# A nanobody against a Microbulbifer ribosomal subunit interface protein

The surface that this nanobody covered on the ribosomal subunit interface protein from Microbulbifer was built from loops and neighbouring strands, with two tryptophans among acidic and polar side chains. The reported structures and binding effects, however plausible, were computed and not measured.

Target sequence: MIELEINAENYDLTDDLKKHIEEKFGGLDEYLNTLERARIAVSWEGGENEQSRVSTQVWGPGHQFDASDIDWQAITAIDKAHHKLLKQIRREHSREISERNRR

Starting nanobody: QVQLVETGGGLVQAGGSLRLSCAASGNIFSIGIMGWFRQAPGKQRELVAAIRRNGTTKYADSVKGRFTISRDNTKGSVYLQMNSLKPEDTAVYYCAATSRRDRSGEFEYWGRGTQVTVSS

Co-folded model of the target and the binder:
């Protein structure tokens, strides 16, 4: 279980969105079991570019992964950032499996 | 407070066209992004198209090139021109809008929906 920190900057964070973030990022250690913590930051850009920006970090001993994205809807920005992050994590897990098999 | 009312739905043959209209009432100056969502039976509601007050648009991949969204900021109205309709476009179509006062991008205002049925 990952220790999850959710931050909002200029953003009206709802309970539903918090739950969605917890569902997407809380179980990332299933994909790489050394992962311990995640930080998710959500911010709102007003004016002409009405959109949400999401920045994500997940880390543990020897690993840190970062991904960010934007969308007109926060939930979509979160899902896109999560997809980018998961792709990095899976690539690293595959590399570690291959290295272990060579030894 | 804003109310949204859709019109223009109905039955149309595949390959045909429909134009949906959505009229806003109440405090239309508080409206931010306007858009159209659709929901077919057994499926999740999905964004079809959205448009900012400055006219920038966004479309679902499944409708690009066939559907055109437009808006009239003075009336608080939004329109969806649907061309080359397919049976897969059959759904209830909802008008939706964000509030300029909310810093979330969440669609707060929703119409009741209008049925679009495309027969083969």
């Amino acid at each position: 279980m990952i220790e999850l920190e959710i931050n909002a900057e200029n953003y009206d964070l709802t309970d539903d969105l918090k739950k969605h973030i917890e569902e997407k990022f809380g179980g990332l250690d299933e994909y790489l079991n050394t992962l311990e913590r995640a930080r998710i930051a959500v911010s709102w850009e007003g004016g002409e570019n009405e959109q949400s920006r999401v920045s994500t970090q997940v880390w543990g001993p020897g690993h840190q992964f970062d991904a960010s994205d934007i969308d007109w809807q926060a939930i979509t920005a979160i899902d896109k950032a999560h997809h980018k992050l998961l792709k990095q994590i899976r690539r690293e897990h595959s590399r570690e499996i291959s290295e272990r098999n060579r030894r | 407070q804003v109310q949204l009312v859709e019109t223009g739905g109905g039955l149309v043959q595949a390959g045909g066209s429909l134009r949906l209209s959505c009229a806003a009432s109440g405090n239309i100056f508080s409206i931010g992004i306007m858009g159209w969502f659709r929901q077919a039976p057994g499926k999740q509601r999905e964004l079809v198209a959205a448009i900012r007050r400055n006219g920038t648009t966004k479309y679902a991949d499944s409708v690009k090139g066939r559907f055109t969204i437009s808006r009239d900021n003075t009336k608080g109205s939004v329109y969806l021109q649907m061309n080359s309709l397919k049976p897969e476009d059959t759904a209830v179509y909802y008008c939706a809008a964000t509030s300029r006062r909310d810093r979330s991008g969440e669609f707060e205002y929703w119409g009741r929906g209008t049925q679009v049925t495309v027969s083969s």

Numbering runs sequentially along each chain, not by an antibody scheme. At the start, binder I33 in CDR1 and A50, R52 and K58 in CDR2 gathered around target W72, and K58 formed a salt bridge with target D71. In CDR3, R103 and S104 engaged the target loop from N10 to D12, while F107 rested on target Q73. This nanobody was the first working design.

## Trial 1. Positions 58, 101 and 103

Grafting K to Y at position 58, R to N at 101 and R to P at 103 onto the working design loosened its predicted grip. The variant could not be placed reliably. Binder R101 had made no steady contact, but K58 and R103 had formed salt bridges with target D71 and D12. Neither replacement carries a charge, and proline cannot donate a backbone hydrogen bond, so several causes were plausible.

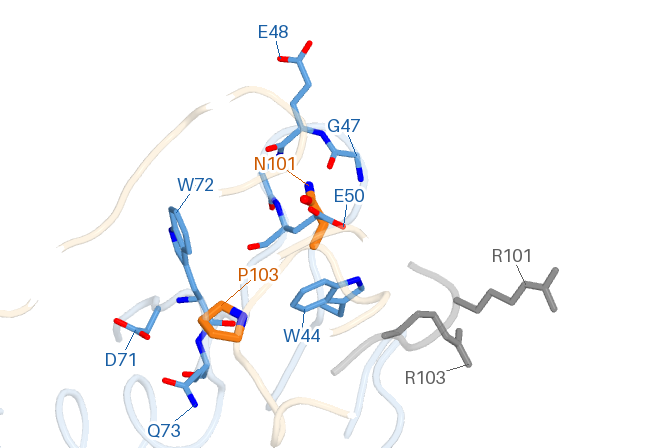
R to P at 103 and R to N at 101, overlaid on the earlier pose near target W44, E50 and W72, with old side chains gray, new ones orange and target residues blue. Throughout, dashed lines are the polar contacts of just the one model drawn; some don't hold up in repeat predictions, and the text doesn't count them.

## Trial 2. Positions 51 and 105

With I to D at position 51 and G to R at 105, the variant was predicted to bind more weakly than the working design. No dependable pose emerged. Binder I51 had grazed target W72, and G105 had lain near target W44, W72 and Q73. Arginine may have crowded that space, or aspartate may have disturbed a position that usually faces the nanobody's core.

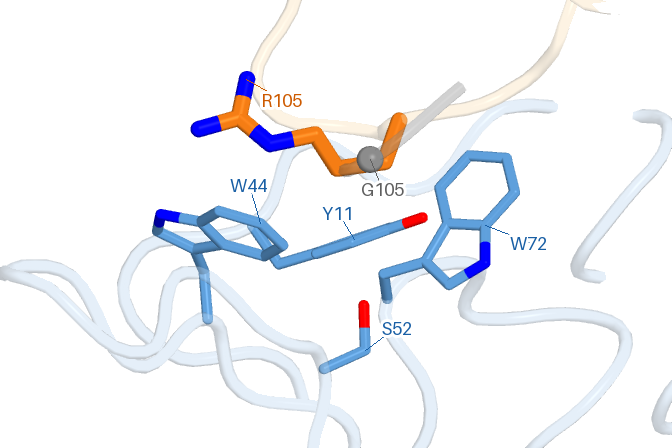
G to R at 105, with target Y11, W44 and W72.

## Trial 3. Positions 53 and 57

Against the working design, the variant with R to K at position 53 and T to I at 57 was predicted to be the weaker binder. Its placement was uncertain. These CDR2 residues had only brushed target E50 and W72, respectively, and the contacts did not explain the loss.

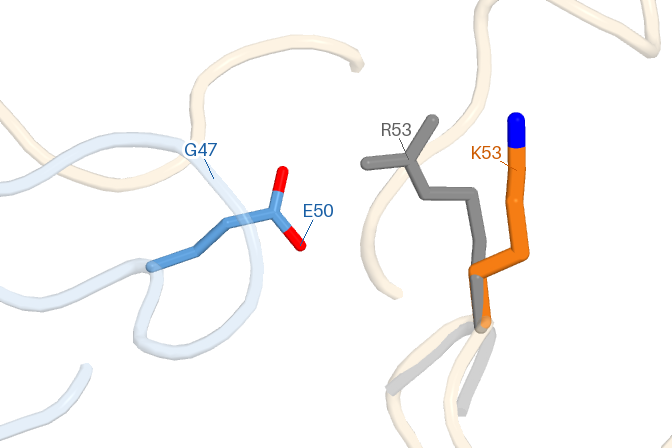
R to K at 53, overlaid on the earlier pose near target G47 and E50.

## Trial 4. Positions 98 and 108

Once the binder acquired T to Y at position 98 and E to V at 108, the modelled complex was far more stable. Neither CDR3 position had held a steady contact. Y98 now packed against target W44 and hydrogen-bonded to the backbone of target W72, using both its ring and its polar tip.

Binder G105 gained a backbone hydrogen bond with target A74, while S104 stopped packing on target Y11. V108 made no steady contact, but removing a negative charge may have helped against this acidic surface, so neither mutation could take sole credit. Both entered the working design.

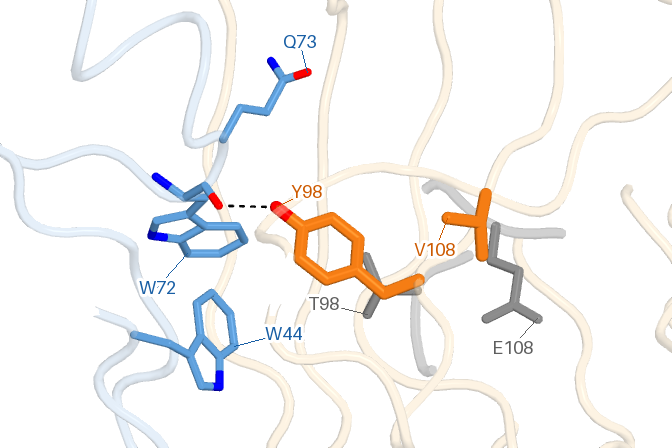
T to Y at 98 and E to V at 108, with target W44, W72 and Q73.

## Trial 5. Positions 54, 56 and 105

Introducing N to K at position 54, T to K at 56 and G to L at 105 greatly loosened the predicted grip. No reliable pose was found. Binder N54 had hydrogen-bonded to the backbone of target E48, T56 had grazed target W72, and G105 had met target A74 backbone to backbone. That close approach may have left no room for leucine, though the lysines could also have contributed.

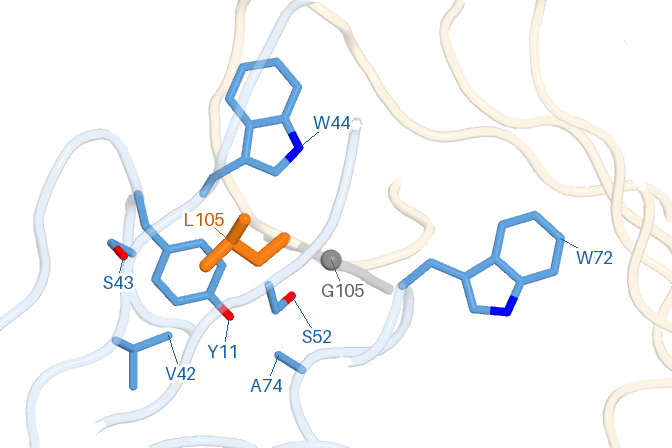
G to L at 105, with target Y11, W44, W72 and A74.

## Trial 6. Position 102

The variant with D to L at position 102 was predicted to bind more tightly than the working design. Binder D102 had placed its negative charge near target D12. Leucine only brushed target D12 and W44, suggesting relief of repulsion more than new packing. Hydrogen bonding to target Y11 also passed from binder S104 to G105 and E106. The mutation was carried forward.

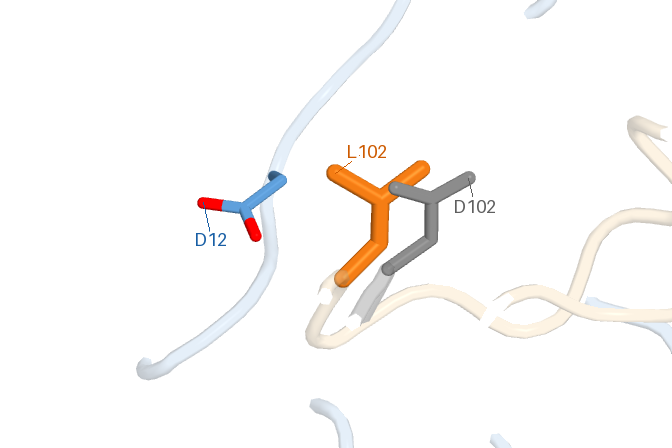
D to L at 102, beside target D12.

## Trial 7. Position 29

Against the working design, the variant with F to S at position 29 was predicted to be about as good a binder. Neither side chain at this CDR1 position steadily touched the target. Binder N54 lost its hydrogen bond to target E48 at no evident cost. F29 was retained.

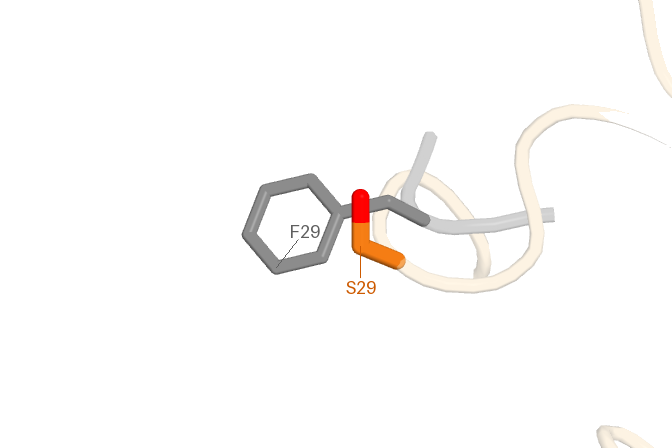
F to S at 29, with no target residue close enough to be drawn.

## Trial 8. Position 33

With I to L at position 33, the modelled complex was about as stable as before. Leucine still packed on target W72 and traded packing on target E50 for a hydrogen bond from its own backbone. Binder R52 shifted its hydrogen bond from target E50 to N49, and N54 released target E48. Either aliphatic side chain seemed to suit the tryptophan, and I33 stayed.

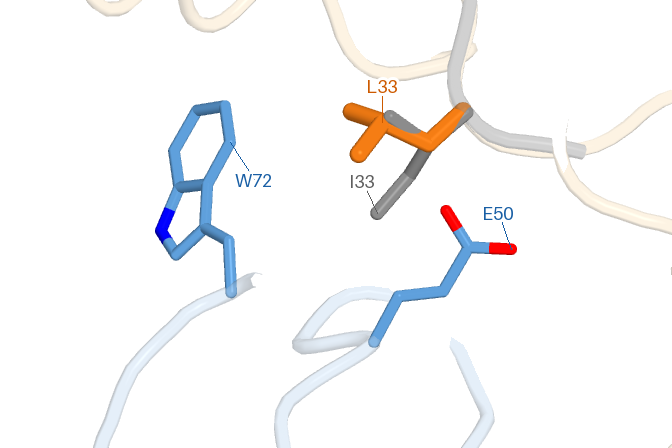
I to L at 33, with target E50 and W72.

## Trial 9. Positions 52 and 106

Grafting R to S at position 52 and E to M at 106 onto the working design sharply loosened its predicted grip. Serine still touched target W72 but lost arginine's packing on target N49 and hydrogen bond to the E50 backbone. Binder E106 had hydrogen-bonded to target Y11 and T14 and packed on T14 and L17, whereas methionine merely grazed T14. Binder Y98 also slipped from target W44 to E50. Lost polar contacts at either mutated site could have been responsible.

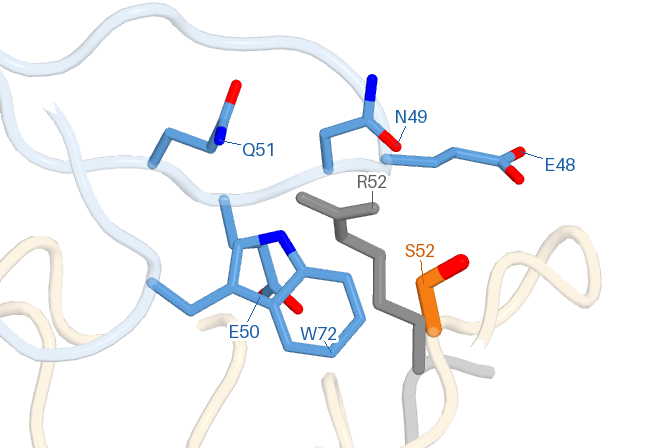
R to S at 52, with target N49, E50 and W72.

## Trial 10. Positions 52, 104 and 107

The variant with R to P at position 52, S to N at 104 and F to W at 107 was predicted to bind far more weakly. It had no trustworthy pose. Proline lacks the reach and charge of binder R52 and may have distorted CDR2. The larger CDR3 side chains might also have fitted poorly where S104 had met target Y11 and F107 had met target Q73.

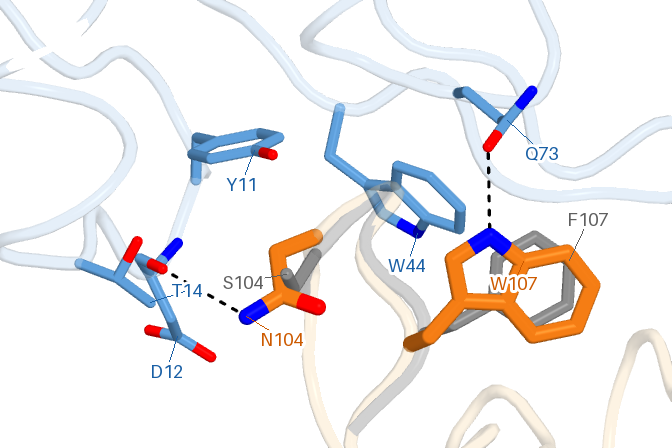
S to N at 104 and F to W at 107, with target Y11, T14 and Q73.

## Trial 11. Positions 52 and 105

Against the working design, the variant with R to D at position 52 and G to P at 105 was predicted to be much the weaker binder. It could not be positioned with confidence. Aspartate reversed the charge near target E50, while proline removed the backbone NH of a glycine that had hydrogen-bonded to target Y11 and A74. Either might have sufficed.

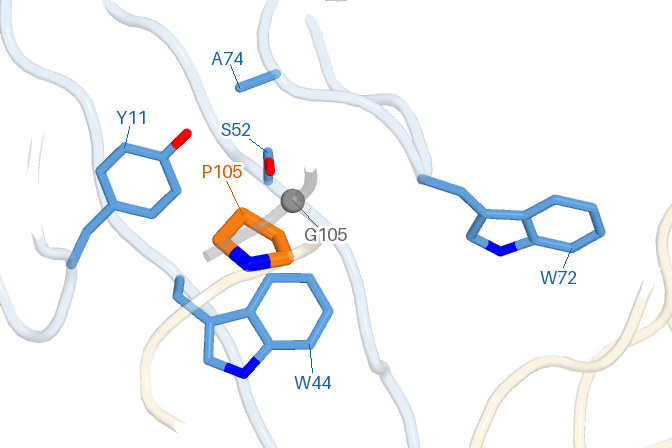
G to P at 105, with target Y11, W44 and A74.

## Trial 12. Position 103

After the binder acquired R to G at position 103, the modelled complex was far less stable. Arginine had packed on target N10, D12 and W44, with hydrogen bonds to N10 and D12 and a salt bridge to D12. Glycine offered only backbone bonding to N10, and binder E106 lost its bond to target Y11. The side chain evidently mattered, but this trial could not separate packing, charge and loop stiffness.

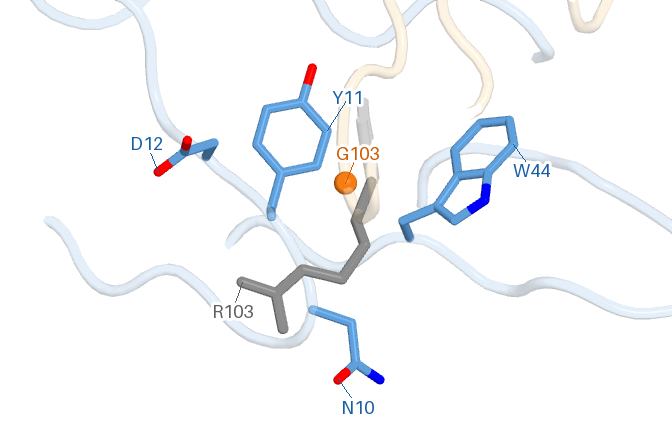
R to G at 103, with target N10, Y11, D12 and W44.

## Trial 13. Positions 33 and 102

Introducing I to Y at position 33 and L to Y at 102 loosened the predicted grip. Y102, like leucine, only skimmed target D12 and W44. Y33 kept its packing on target E50 and W72 and added hydrogen bonds to both. However, binder Y98 lost its bond to target W72, as did N54 to target E48 and G105 to target Y11. The larger ring at 33 may have displaced useful contacts.

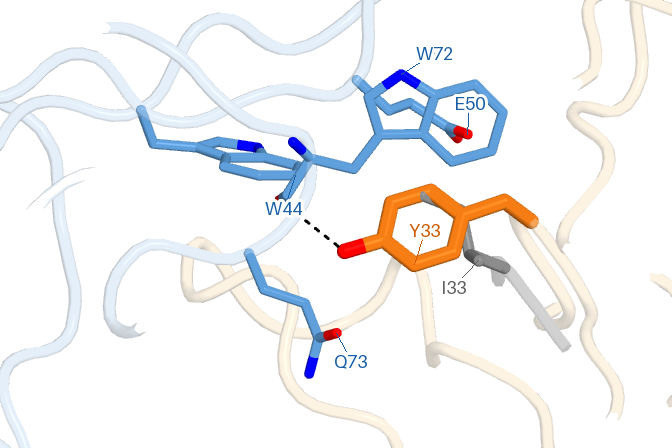
I to Y at 33, with target W44, E50 and W72.

## Trial 14. Positions 56, 98 and 102

With T to R at position 56, Y to D at 98 and L to E at 102, the variant was predicted to bind far more weakly. No convincing pose emerged. Aspartate removed the ring that had met target W44, glutamate restored a negative charge near target D12, and arginine replaced a threonine lying against target W72. The added acids were plausible, though unproven, causes.

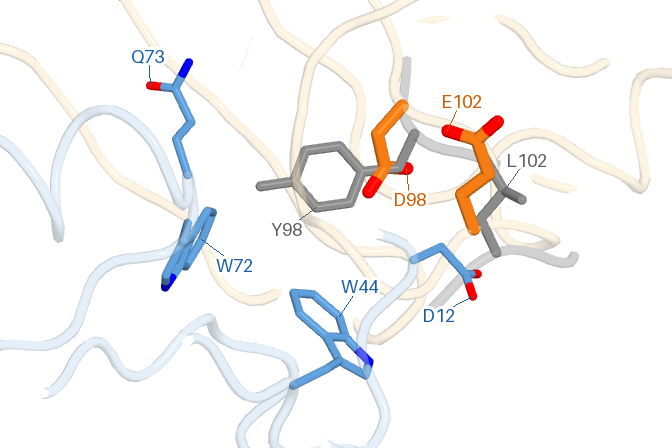
Y to D at 98 and L to E at 102, with target D12, W44 and W72.

## Trial 15. Positions 98, 101 and 102

Against the working design, the variant with Y to I at position 98, R to T at 101 and L to S at 102 was predicted to bind about equally well. T101 made no steady contact. S102 grazed target D12 and W44 as leucine had, supporting the idea that avoiding an acid mattered most there. I98 gave up packing on target W44 and barely reached W72, so tyrosine seemed dispensable in this combination. None was kept.

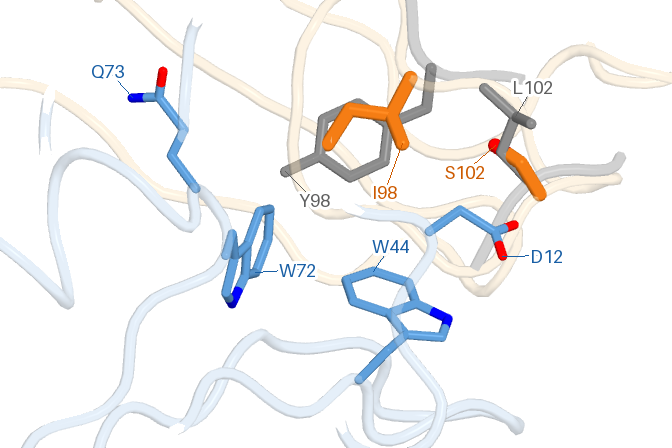
Y to I at 98 and L to S at 102, with target D12, W44 and W72.

## Trial 16. Positions 56 and 58

When the binder acquired T to F at position 56 and K to F at 58, the modelled complex became less stable. F56 lost touch with target W72. F58 still packed on it but could not replace lysine's salt bridge to target D71. Binder L47 and Y98 began packing on W72 as R52 stopped. The lost salt bridge was a likely, though not isolated, cause.

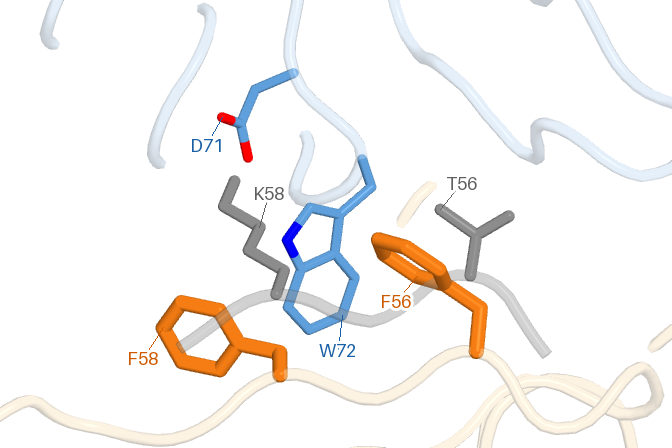
K to F at 58 and T to F at 56, with target D71 and W72.

## Trial 17. Positions 99, 103 and 104

Grafting S to D at position 99, R to L at 103 and S to V at 104 onto the working design improved its predicted grip. D99 made no steady contact. L103 gave up the salt bridge to target D12 but kept backbone bonding to it and packed on target N10, Y11 and D12. V104 packed on target T14 instead of Y11.

Binder E106 exchanged hydrogen bonds to target Y11 and T14 for one to Q73, whose backbone also gained a bond from binder Y98. Set beside the glycine result, this suggested that position 103 needed bulk more than charge. All three mutations were carried forward, their separate shares unknown.

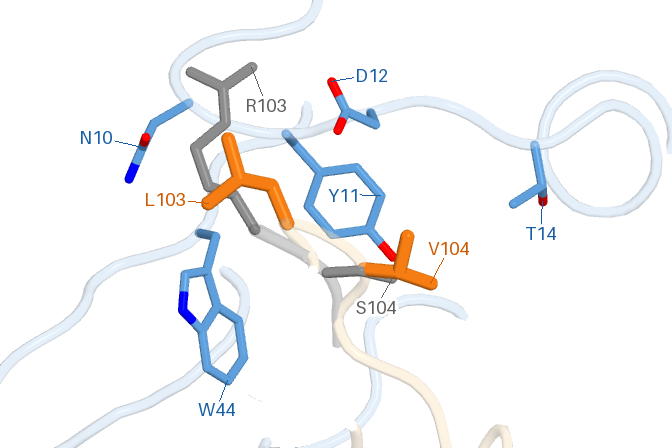
R to L at 103 and S to V at 104, with target N10, Y11, D12 and T14.

## Trial 18. Position 107

The variant with F to H at position 107 was predicted to bind far more weakly than the working design. Its pose was unresolved. Binder F107 had packed on target Q73, and the smaller, more polar histidine may have failed to preserve that fit or the shape of CDR3.

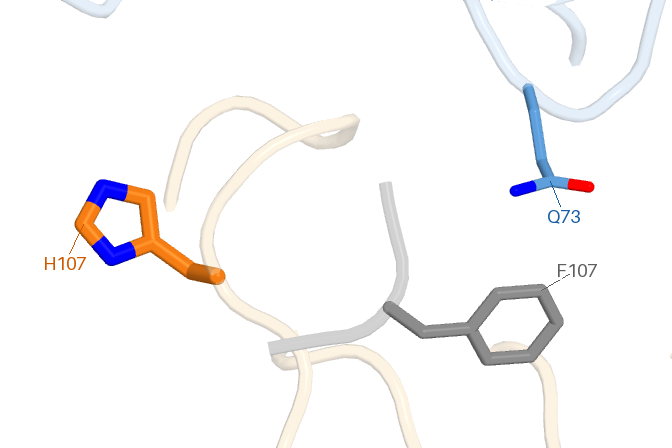
F to H at 107, overlaid on the earlier pose near target Q73.

## Trial 19. Position 56

Against the working design, the variant with T to H at position 56 was predicted to be about as good a binder. Histidine packed on target W72, which threonine had only grazed in this design, but the closer contact brought no evident benefit. T56 stayed.

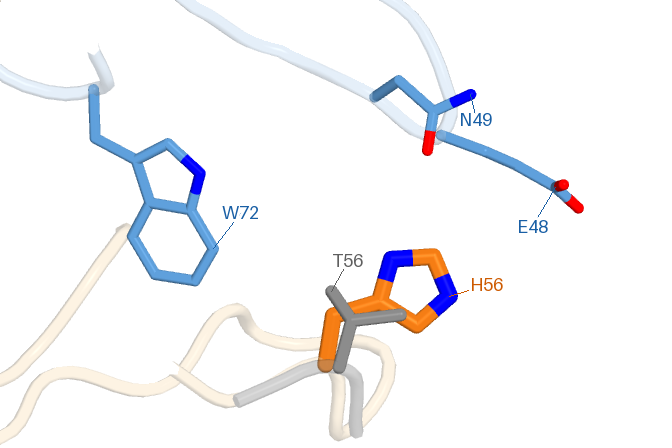
T to H at 56, with target E48, N49 and W72.

## What this target wants from a binder

The best design came from trial 17 and carried Y98, D99, L102, L103, V104 and V108. It had a confidently modelled interface and was predicted to bind far better than the starting nanobody.

Final sequence: QVQLVETGGGLVQAGGSLRLSCAASGNIFSIGIMGWFRQAPGKQRELVAAIRRNGTTKYADSVKGRFTISRDNTKGSVYLQMNSLKPEDTAVYYCAAYDRRLLVGEFVYWGRGTQVTVSS

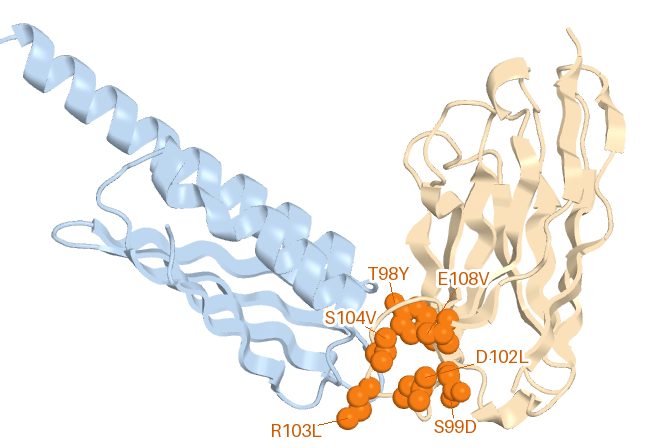
The whole final complex, with the target pale blue, the binder pale orange and side chains that differ from the start as orange spheres.

The predictions favored surrounding target W72 with an aliphatic residue at binder position 33, alongside A50, R52 and K58. The long basic side chains also reached target E50 and D71, and every variant replacing either fared worse, though always with other mutations present.

In CDR3, they favored an uncharged residue at 102 near target D12, and a substantial side chain at 103 against the target's N10 to D12 loop, with V104 on target T14. Binder G105 allowed close backbone bonding to target A74, E106 supplied hydrogen bonds around target Q73 to I75, and F107 packed on Q73. Y98 bridged target W44 and the W72 and Q73 backbone, although isoleucine was tolerated in one combination.

The clearest things to avoid were aspartate at 102, glycine at 103 and histidine at 107, each tested alone. Combined mutations also argued against any replacement of G105, aspartate at 98 and proline at the contact positions tried. Extra contacts alone did not ensure better predicted binding.